Mutating a minibinder against an N-acetyltransferase domain-containing protein

The target was an N-acetyltransferase domain-containing protein, or possibly one domain of it, with this sequence: MTGLSFRTAVAADLPRVVALIADDAIARSRTGEVGPPHEAAFASIDADPHNELVVVELDGEVVGTMQLTVIPGISRNGASRLLVEAVRVDRRLRGQGVGRAMMAWAHAWGVARGCTLAQLTSDKQRADAHRFYRSIGYEQSHEGFKRPLPPR

The starting design was a 63-residue minibinder: MKKYKIDVPVASEKDDKVKYIPLIIPAGEDYKEFLIEILKQLYESEKNKKVRKEILKELKKLQ

Co-folded model of the target and the binder:
């Protein structure tokens, strides 16, 4: 491969980012449908100094994405945490070390911002993802609980 | 904008061989420190002795 470059997403990346997150769009389209909720979410992320939507480019094409958040905290002696979300790599590039490079970049991003712990959640059914994260030093030490919050 | 390219060593996901992933980093004032941190993060997670040795070689070139 010629080289991976990492950058902050811009609004024009949203169709591609949505397609990557959808996980099944590769068979039909390189672009996803972007609506007002996605645009509002992007504006909120862009305005938040603790949050970054990152895209990975190869040969001018966006081939990966992840969302990184710094979470200040009182626990753990005031340590900040890095939350890594929505890590996606184009199916054509899976198994080539791109994920390892993305995670190392994400961890370095967090360290530069004072993070001393990285955390993420993965779907219980994704054994390949669990094996990957364990292979790069993540420990399955906690349970995840989710509850919907109805709109006003 | 100036760009810096480096090949970072990783373990192949399919076997135990060393693979190099080329990264393109904007050449700003902090690019060297950021690149050193990327290599340190790869080293911290890597169990393959050959890959660890190659990461240390790349770190020495930057320090």
């Amino acid at each position: 491969m010629t080289g991976l470059s990492f950058r902050t997403a811009v609004a024009a990346d949203l169709p591609r980012v949505v397609a990557l997150i959808a996980d099944d769009a590769i068979a039909r389209s390189r672009t996803g449908e972007v609506g007002p909720p996605h645009e509002a979410a992007f504006a909120s992320i862009d305005a938040d100094p603790h949050n970054e939507l990152v895209v990975v480019e190869l040969d001018g094409e966006v081939v990966g994405t992840m969302q990184l958040t710094v979470i200040p905290g009182i626990s753990r002696n005031g340590a900040s945490r890095l939350l890594v979300e929505a890590v996606r790599v184009d199916r054509r590039l899976r198994g080539q070390g791109v994920g390892r490079a993305m995670m190392a970049w994400a961890h370095a991003w967090g360290v530069a911002r004072g993070c001393t712990l990285a955390q993420l959640t993965s779907d219980k059914q994704r054994a390949d993802a669990h094996r990957f994260y364990r292979s790069i030093g993540y420990e399955q030490s906690h349970e995840g609980f989710k509850r919907p919050l109805p709109p006003r | 904008m100036k760009k810096y390219k480096i090949d970072v060593p990783v373990a192949s996901e399919k076997d135990d061989k060393v693979k190099y992933i080329p990264l393109i980093i904007p050449a700003g004032e902090d690019y060297k420190e950021f690149l050193i941190e990327i290599l340190k993060q790869l080293y911290e997670s890597e169990k393959n002795k050959k890959v660890r040795k190659e990461i240390l070689k790349e770190l020495k070139k930057l320090q």

All structures and outcomes here were computed rather than measured, and may not reflect real binding.

The binder's second strand lay along the start of the target chain, with Pro22 and Ile24 forming backbone hydrogen bonds to target Leu4, and Ile21 and Leu23 resting against it. Binder Lys5 bonded to the backbone of target Thr2, while binder Glu13 and Lys19 reached target Gly95 and Gln96. The binder's first helix set Phe34, Glu37, Ile38, Gln41 and Leu42 against a target helix, between Ala104 and Val111, and binder Ser45 touched target Ile136. Each trial mutated the working design, meaning the best binder so far, and was compared with it.

Trial 1. The Ala11 to Asp variant was predicted to bind about as tightly as the working design. Neither side chain, in the binder's first strand, touched the target steadily. A salt bridge appeared between binder Glu13 and target Arg100 but brought no evident benefit, and Ala11 stayed.

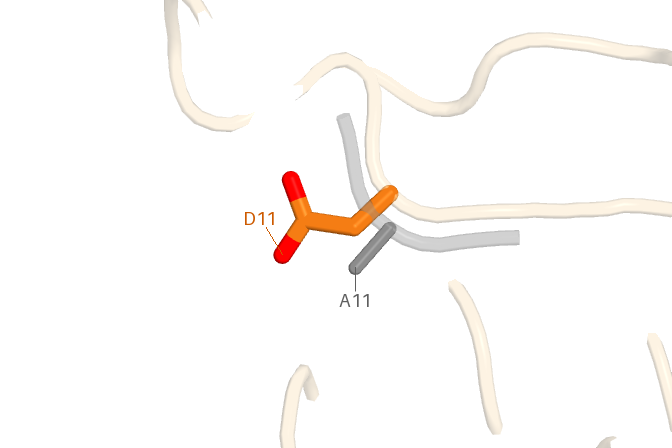
Ala11 to Asp, with the old side chain gray and the new one orange; target residues, blue in close-ups, are too distant to be drawn here. Only one of the repeated predictions is pictured each time, with dashes for its possible hydrogen bonds; the description keeps to bonds found in a majority of the models.

Trial 2. On this prediction, Ile24 to Glu would make binding weaker. Glutamate kept the backbone bond to target Leu4 but touched target Ser5 instead of Gly3, and binder Lys5 lost its bond to target Thr2. A branched, nonpolar residue probably suited these paired strands better than a flexible, charged one. Ile24 stayed.

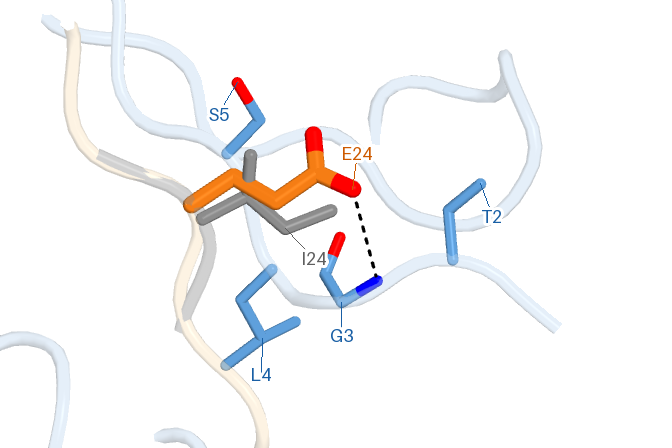
Ile24 to Glu, with target Thr2, Gly3, Leu4 and Ser5.

Trial 3. After Leu23 to Ala, predicted binding was greatly reduced, tentatively, since no reliable arrangement of the complex emerged. Leucine had rested against target Leu4. Cutting it back to a methyl group likely removed hydrophobic support from the strand pairing, and the mutation was dropped.

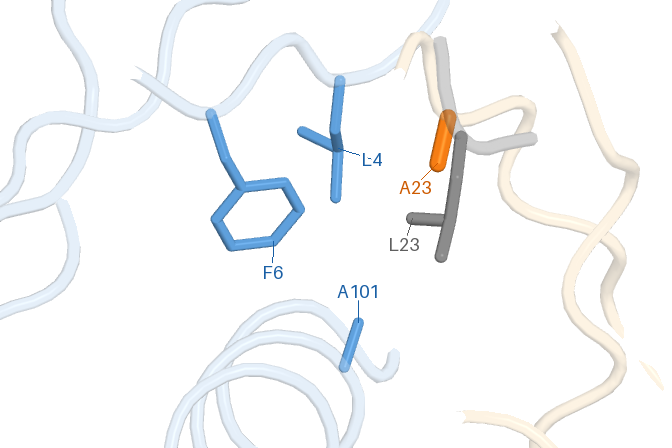
Leu23 to Ala, with target Leu4, Phe6 and Ala101.

Trial 4. With Lys19 to Ile, predicted binding went up. Lysine had lain against target Gln96 and bonded to its backbone, whereas isoleucine only grazed target Gln96 and Gly97. Elsewhere, binder Ser45 gained a hydrogen bond to the backbone of target Ile136. The local contacts did not explain the gain, though isoleucine's preference for strands may have steadied the binder. This became the working design.

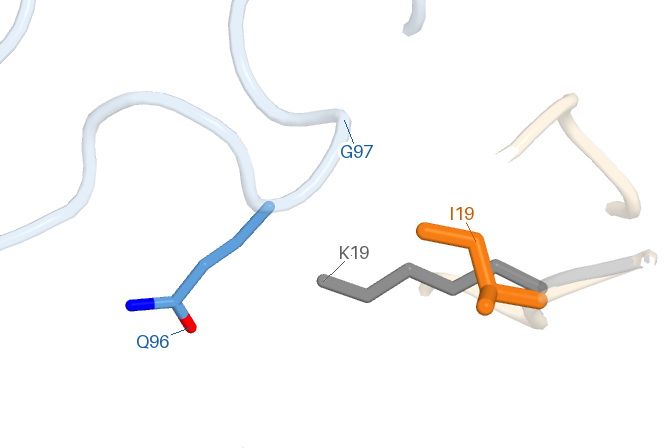
Lys19 to Ile, with target Gln96 and Gly97.

Trial 5. Once Glu13 to Leu, Glu37 to Asp and Glu46 to Met were combined, binding was expected to decrease sharply, and the binder could not be placed with confidence. These glutamates had touched, respectively, target Gly95, target Ala108 and Val111, and, faintly, target Arg100. A shorter residue at 37 might have fallen short of the target helix, but the trial could not apportion blame. All three were discarded.

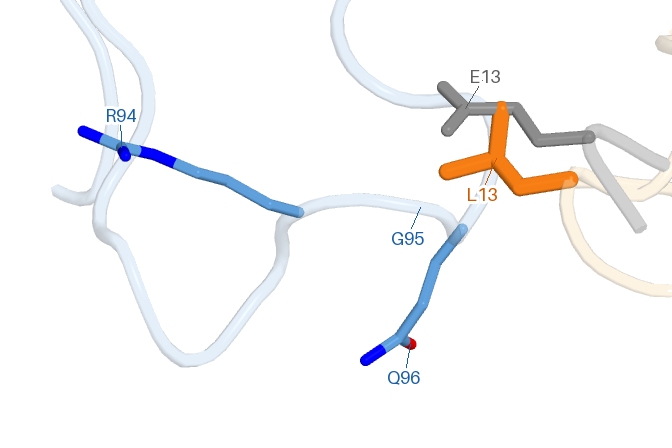
Glu13 to Leu, with the variant laid onto the earlier design's pose beside target Arg94, Gly95 and Gln96.

Trial 6. The variant with Glu13 to Leu alone was predicted to bind less tightly. Leucine still touched target Gly95, but the bond from binder Ser45 to target Ile136 disappeared. A nonpolar residue may have been ill suited to this spot near target Arg100. The loss was milder than in trial 5, suggesting that the other mutations had contributed there. Leucine was not kept.

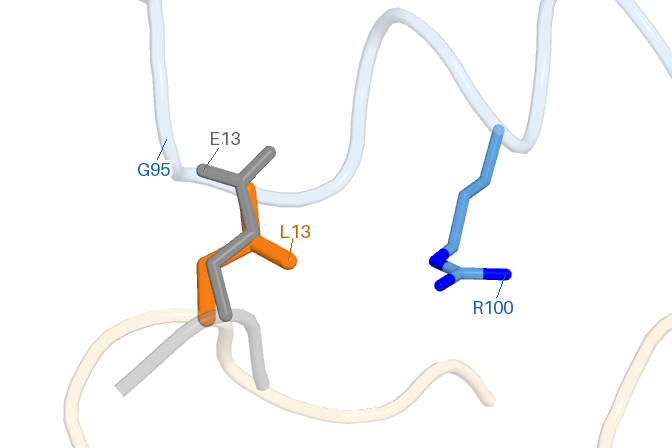
Glu13 to Leu, with target Gly95 and Arg100.

Trial 7. By this prediction, Ala11 to Leu, Pro22 to Asn and Lys47 to Met together would make binding much weaker. Leu11 only brushed target Arg100, as alanine had, and Met47 lost lysine's faint contact with target Arg134 and Ser135. Asn22 bonded to the backbones of target Gly3 and Leu4 and touched target Thr2, but lacked proline's packing against target Met1 and Gly3. Binder Val10, Glu13 and Lys14 gained contacts along target Gly95 to Gly97, while binder Lys5 and Ser45 lost their hydrogen bonds. No single cause could be isolated, and the set was dropped.

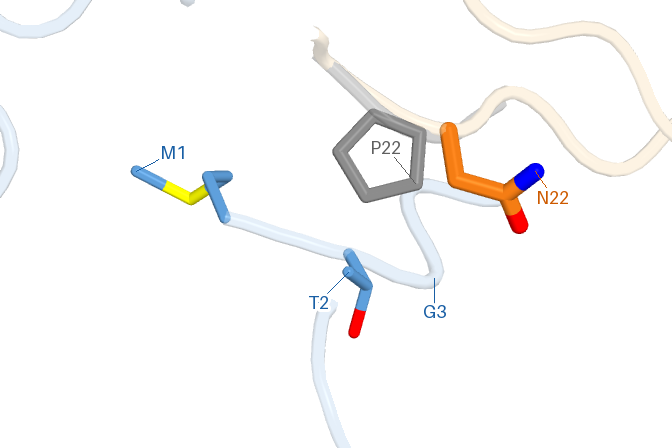
Pro22 to Asn, with target Met1, Thr2 and Gly3.

Trial 8. Predicted binding after Lys47 to Arg was essentially unchanged. This loop residue had skimmed target Arg134 and Ser135, and arginine skimmed only Arg134. Trading one positive side chain for another at the rim apparently mattered little, so Lys47 stayed.

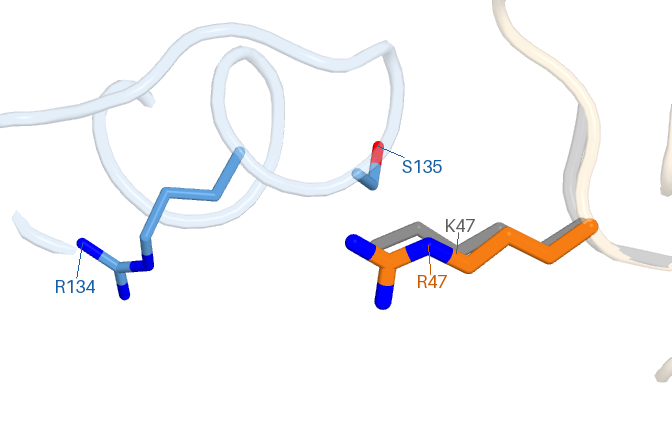
Lys47 to Arg, with target Arg134 and Ser135.

Trial 9. For Glu13 to Asp, modelled binding went up. The shorter side chain left target Gly95 and found no steady partner. Binder Val10 now rested against target Gly97 and Ala101, and binder Ile21 reached target Val98, suggesting that the strands had settled more snugly. The bond from binder Ser45 to target Ile136 vanished again, so its loss alone was unlikely to explain trial 6. Asp13 joined Ile19 in the working design.

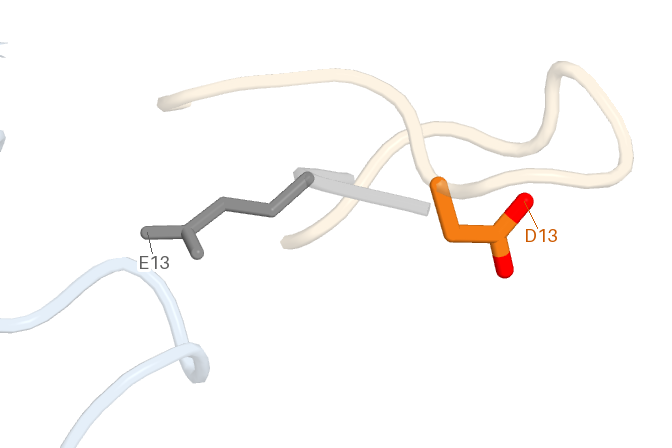
Glu13 to Asp, with the old binder laid onto the new pose and no target residue near enough to be drawn.

Trial 10. Once Gln41 to Leu was introduced, binding was expected to fall steeply. Glutamine, on the binder's helix, had touched target Ala104 and His107. Leucine kept only the histidine contact, and binder Val10 came away from target Gly97. A branched hydrophobic residue seemed to fit poorly beside the polar histidine ring, and Gln41 stayed.

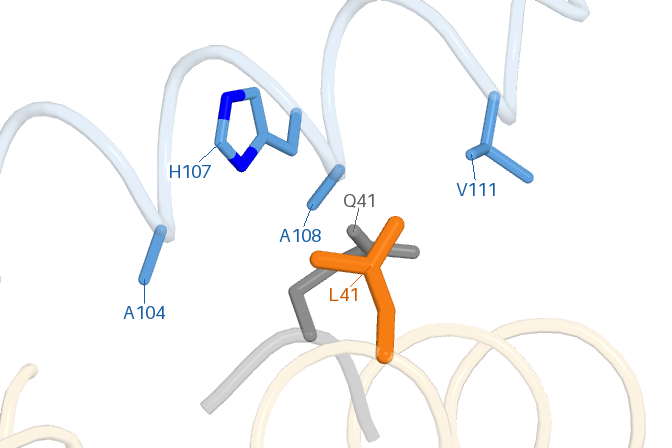
Gln41 to Leu, with target Ala104, His107, Ala108 and Val111.

Trial 11. The variant carrying Ile38 to Phe, Leu42 to Arg and Glu46 to Pro was predicted to bind far less tightly, with no dependable placement on the target. Binder Ile38 had covered target Ala104 and Trp105, Leu42 had also met Ala104, and Glu46 had grazed target Arg100. Extra bulk or charge against this nonpolar patch, or a stiffened loop, could each have been responsible. None was kept.

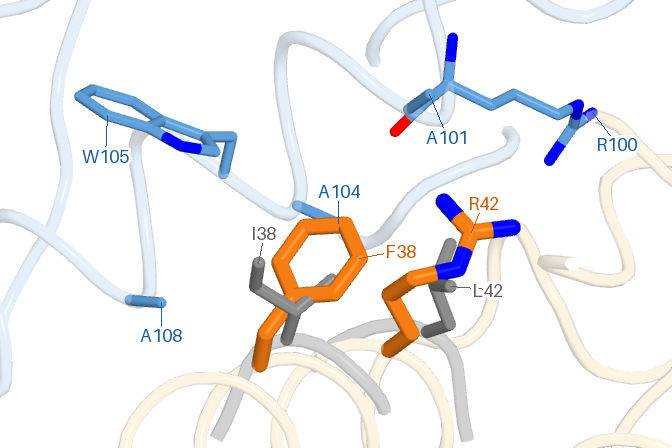
Ile38 to Phe and Leu42 to Arg, with the variant laid onto the earlier design's pose beside target Arg100, Ala101, Ala104, Trp105 and Ala108.

Trial 12. On this prediction, Ala11 to Ile would weaken binding greatly. Where alanine had only brushed target Arg100, Ile11 made a backbone hydrogen bond to it, and binder Asp13 added a salt bridge to the same arginine. However, binder Val10 and Ile21 both lost target Ala101, and Ile21 also lost target Val98. The bulky hydrophobic residue may have shifted the strands, trading close packing for polar bonds. Ala11 stayed.

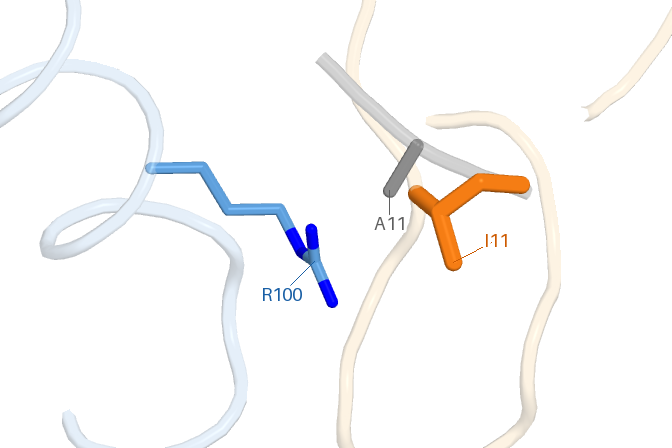
Ala11 to Ile, with target Arg100.

Trial 13. After Lys5 to Arg, Ile21 to Met and Phe34 to His, predicted binding was much reduced, tentatively, as the binder's position became uncertain. Lys5 had bonded to target Thr2, Ile21 had nestled among target Met1, Leu4, Gly97, Val98 and Ala101, and Phe34 had met target Trp105, Ala108 and Trp109. Polar histidine plausibly suited the tryptophans less well than phenylalanine, but it was not tested alone. The set was discarded.

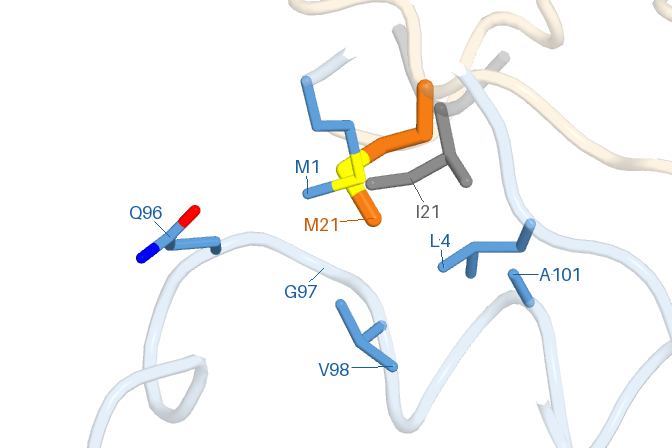
Ile21 to Met, with the variant laid onto the earlier design's pose beside target Met1, Leu4, Gln96, Gly97, Val98 and Ala101.

Trial 14. With Val8 to Leu, Ile21 to Val and Ser45 to Phe, predicted binding went up. Leu8 just reached target Ala101, where valine had made no steady contact. The smaller Val21 kept target Leu4, Gly97 and Ala101 but gave up Met1 and Val98. Phe45 spread from target Ile136 onto Gly137, and binder Leu23 gained contact with target Phe6. Better distributed hydrophobic packing was a plausible reason, though no one mutation could be credited. All three entered the working design.

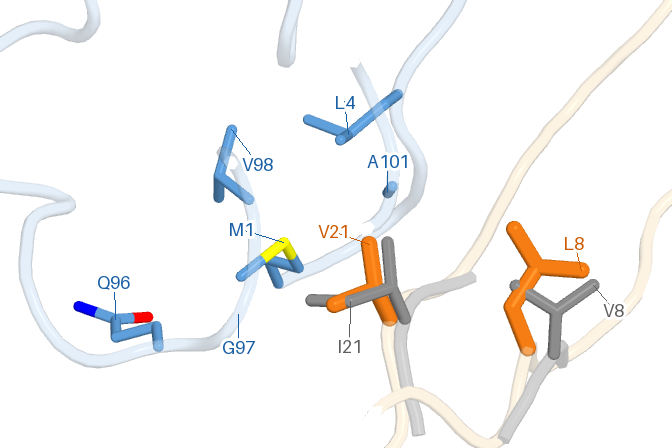
Ile21 to Val and Val8 to Leu, with target Met1, Leu4, Gln96, Gly97, Val98 and Ala101.

Trial 15. Once Val21 to Tyr, Ile24 to Glu and Phe45 to Ile were combined, binding was expected to decrease sharply, and no trustworthy pose was found. Glu24 had already been unfavorable alone. Tyrosine may also have crowded valine's niche by target Leu4, Gly97 and Ala101, and isoleucine may have covered target Ile136 and Gly137 less well than a flat ring. None was carried forward.

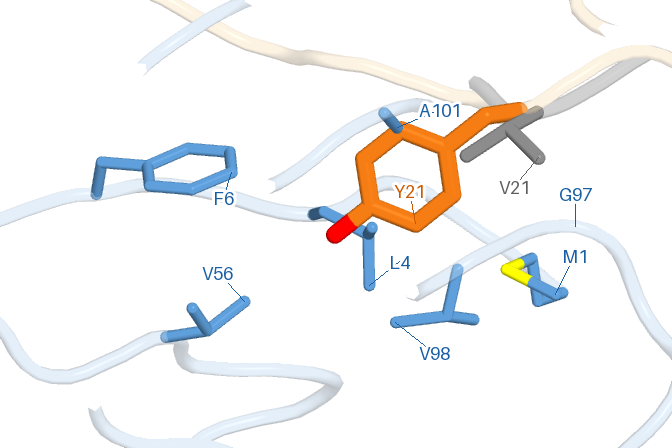
Val21 to Tyr, with the variant laid onto the earlier design's pose beside target Met1, Leu4, Phe6, Val56, Gly97, Val98 and Ala101.

Trial 16. The variant with Ala11 to Gly, Val21 to Ile and Glu29 to Ser was predicted to bind about as tightly as the working design. Gly11 lost alanine's contact with target Arg100, Ile21 kept target Leu4 and Gly97 but not Ala101, and loop position 29 stayed clear of the target. Binder Val10 swapped packing against target Arg100 for a backbone hydrogen bond, and binder Gln41 bonded to target His107. Binder Phe45 exchanged target Gly137 for Met103, and binder Pro22 left target Thr2. Gains and losses appeared to cancel, and the working design stood.

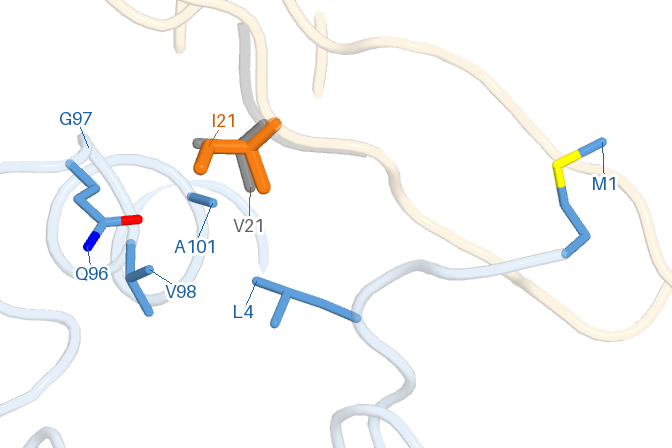
Val21 to Ile, with target Met1, Leu4, Gln96, Gly97, Val98 and Ala101.

Trial 17. On this prediction, Gln41 to Ser would make binding no different. Serine kept the contacts with target Ala104 and His107 and added a hydrogen bond to the histidine. Set beside leucine's result, this suggested that polarity mattered more than length here. Gln41 stayed.

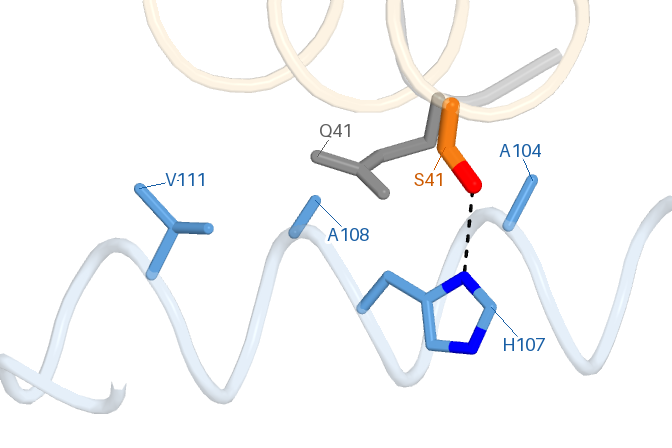
Gln41 to Ser, with target Ala104, His107, Ala108 and Val111.

The best design overall came from trial 14 and carried Val8 to Leu, Glu13 to Asp, Lys19 to Ile, Ile21 to Val and Ser45 to Phe. It was predicted to bind far better than the start, with a confidently modelled interface.

Its sequence was: MKKYKIDLPVASDKDDKVIYVPLIIPAGEDYKEFLIEILKQLYEFEKNKKVRKEILKELKKLQ

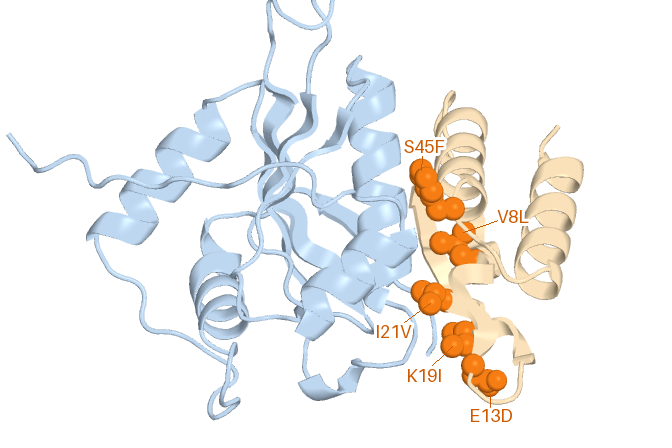
The final complex, with the target pale blue, the binder pale orange and the side chains that differ from the start as orange spheres.

The predictions favored a binder that paired a strand with the target's first residues and laid a helix across target Ala104 to Val111. Along the strand, binder Pro22 and Ile24 supplied backbone bonds to target Leu4, with leucine preferred at 23, isoleucine at 19 and a compact, branched hydrophobic residue at 21. On the helix, the favored design kept nonpolar Phe34, Ile38 and Leu42 against target Ala104, Trp105, Ala108 and Trp109, and Glu37 against target Ala108 and Val111, although these were only changed in groups. Position 41 suited a polar residue beside target His107. A short acidic residue was favored at 13, and Leu8 and Phe45, the latter over target Ile136 and Gly137, were supported only as part of a combination.

The predictions argued against shrinking binder Leu23, placing glutamate at 24, putting leucine at 13 or 41, and adding hydrophobic bulk at 11. Extra hydrogen bonds or salt bridges did not by themselves improve predicted binding, and preserving close packing appeared to matter more.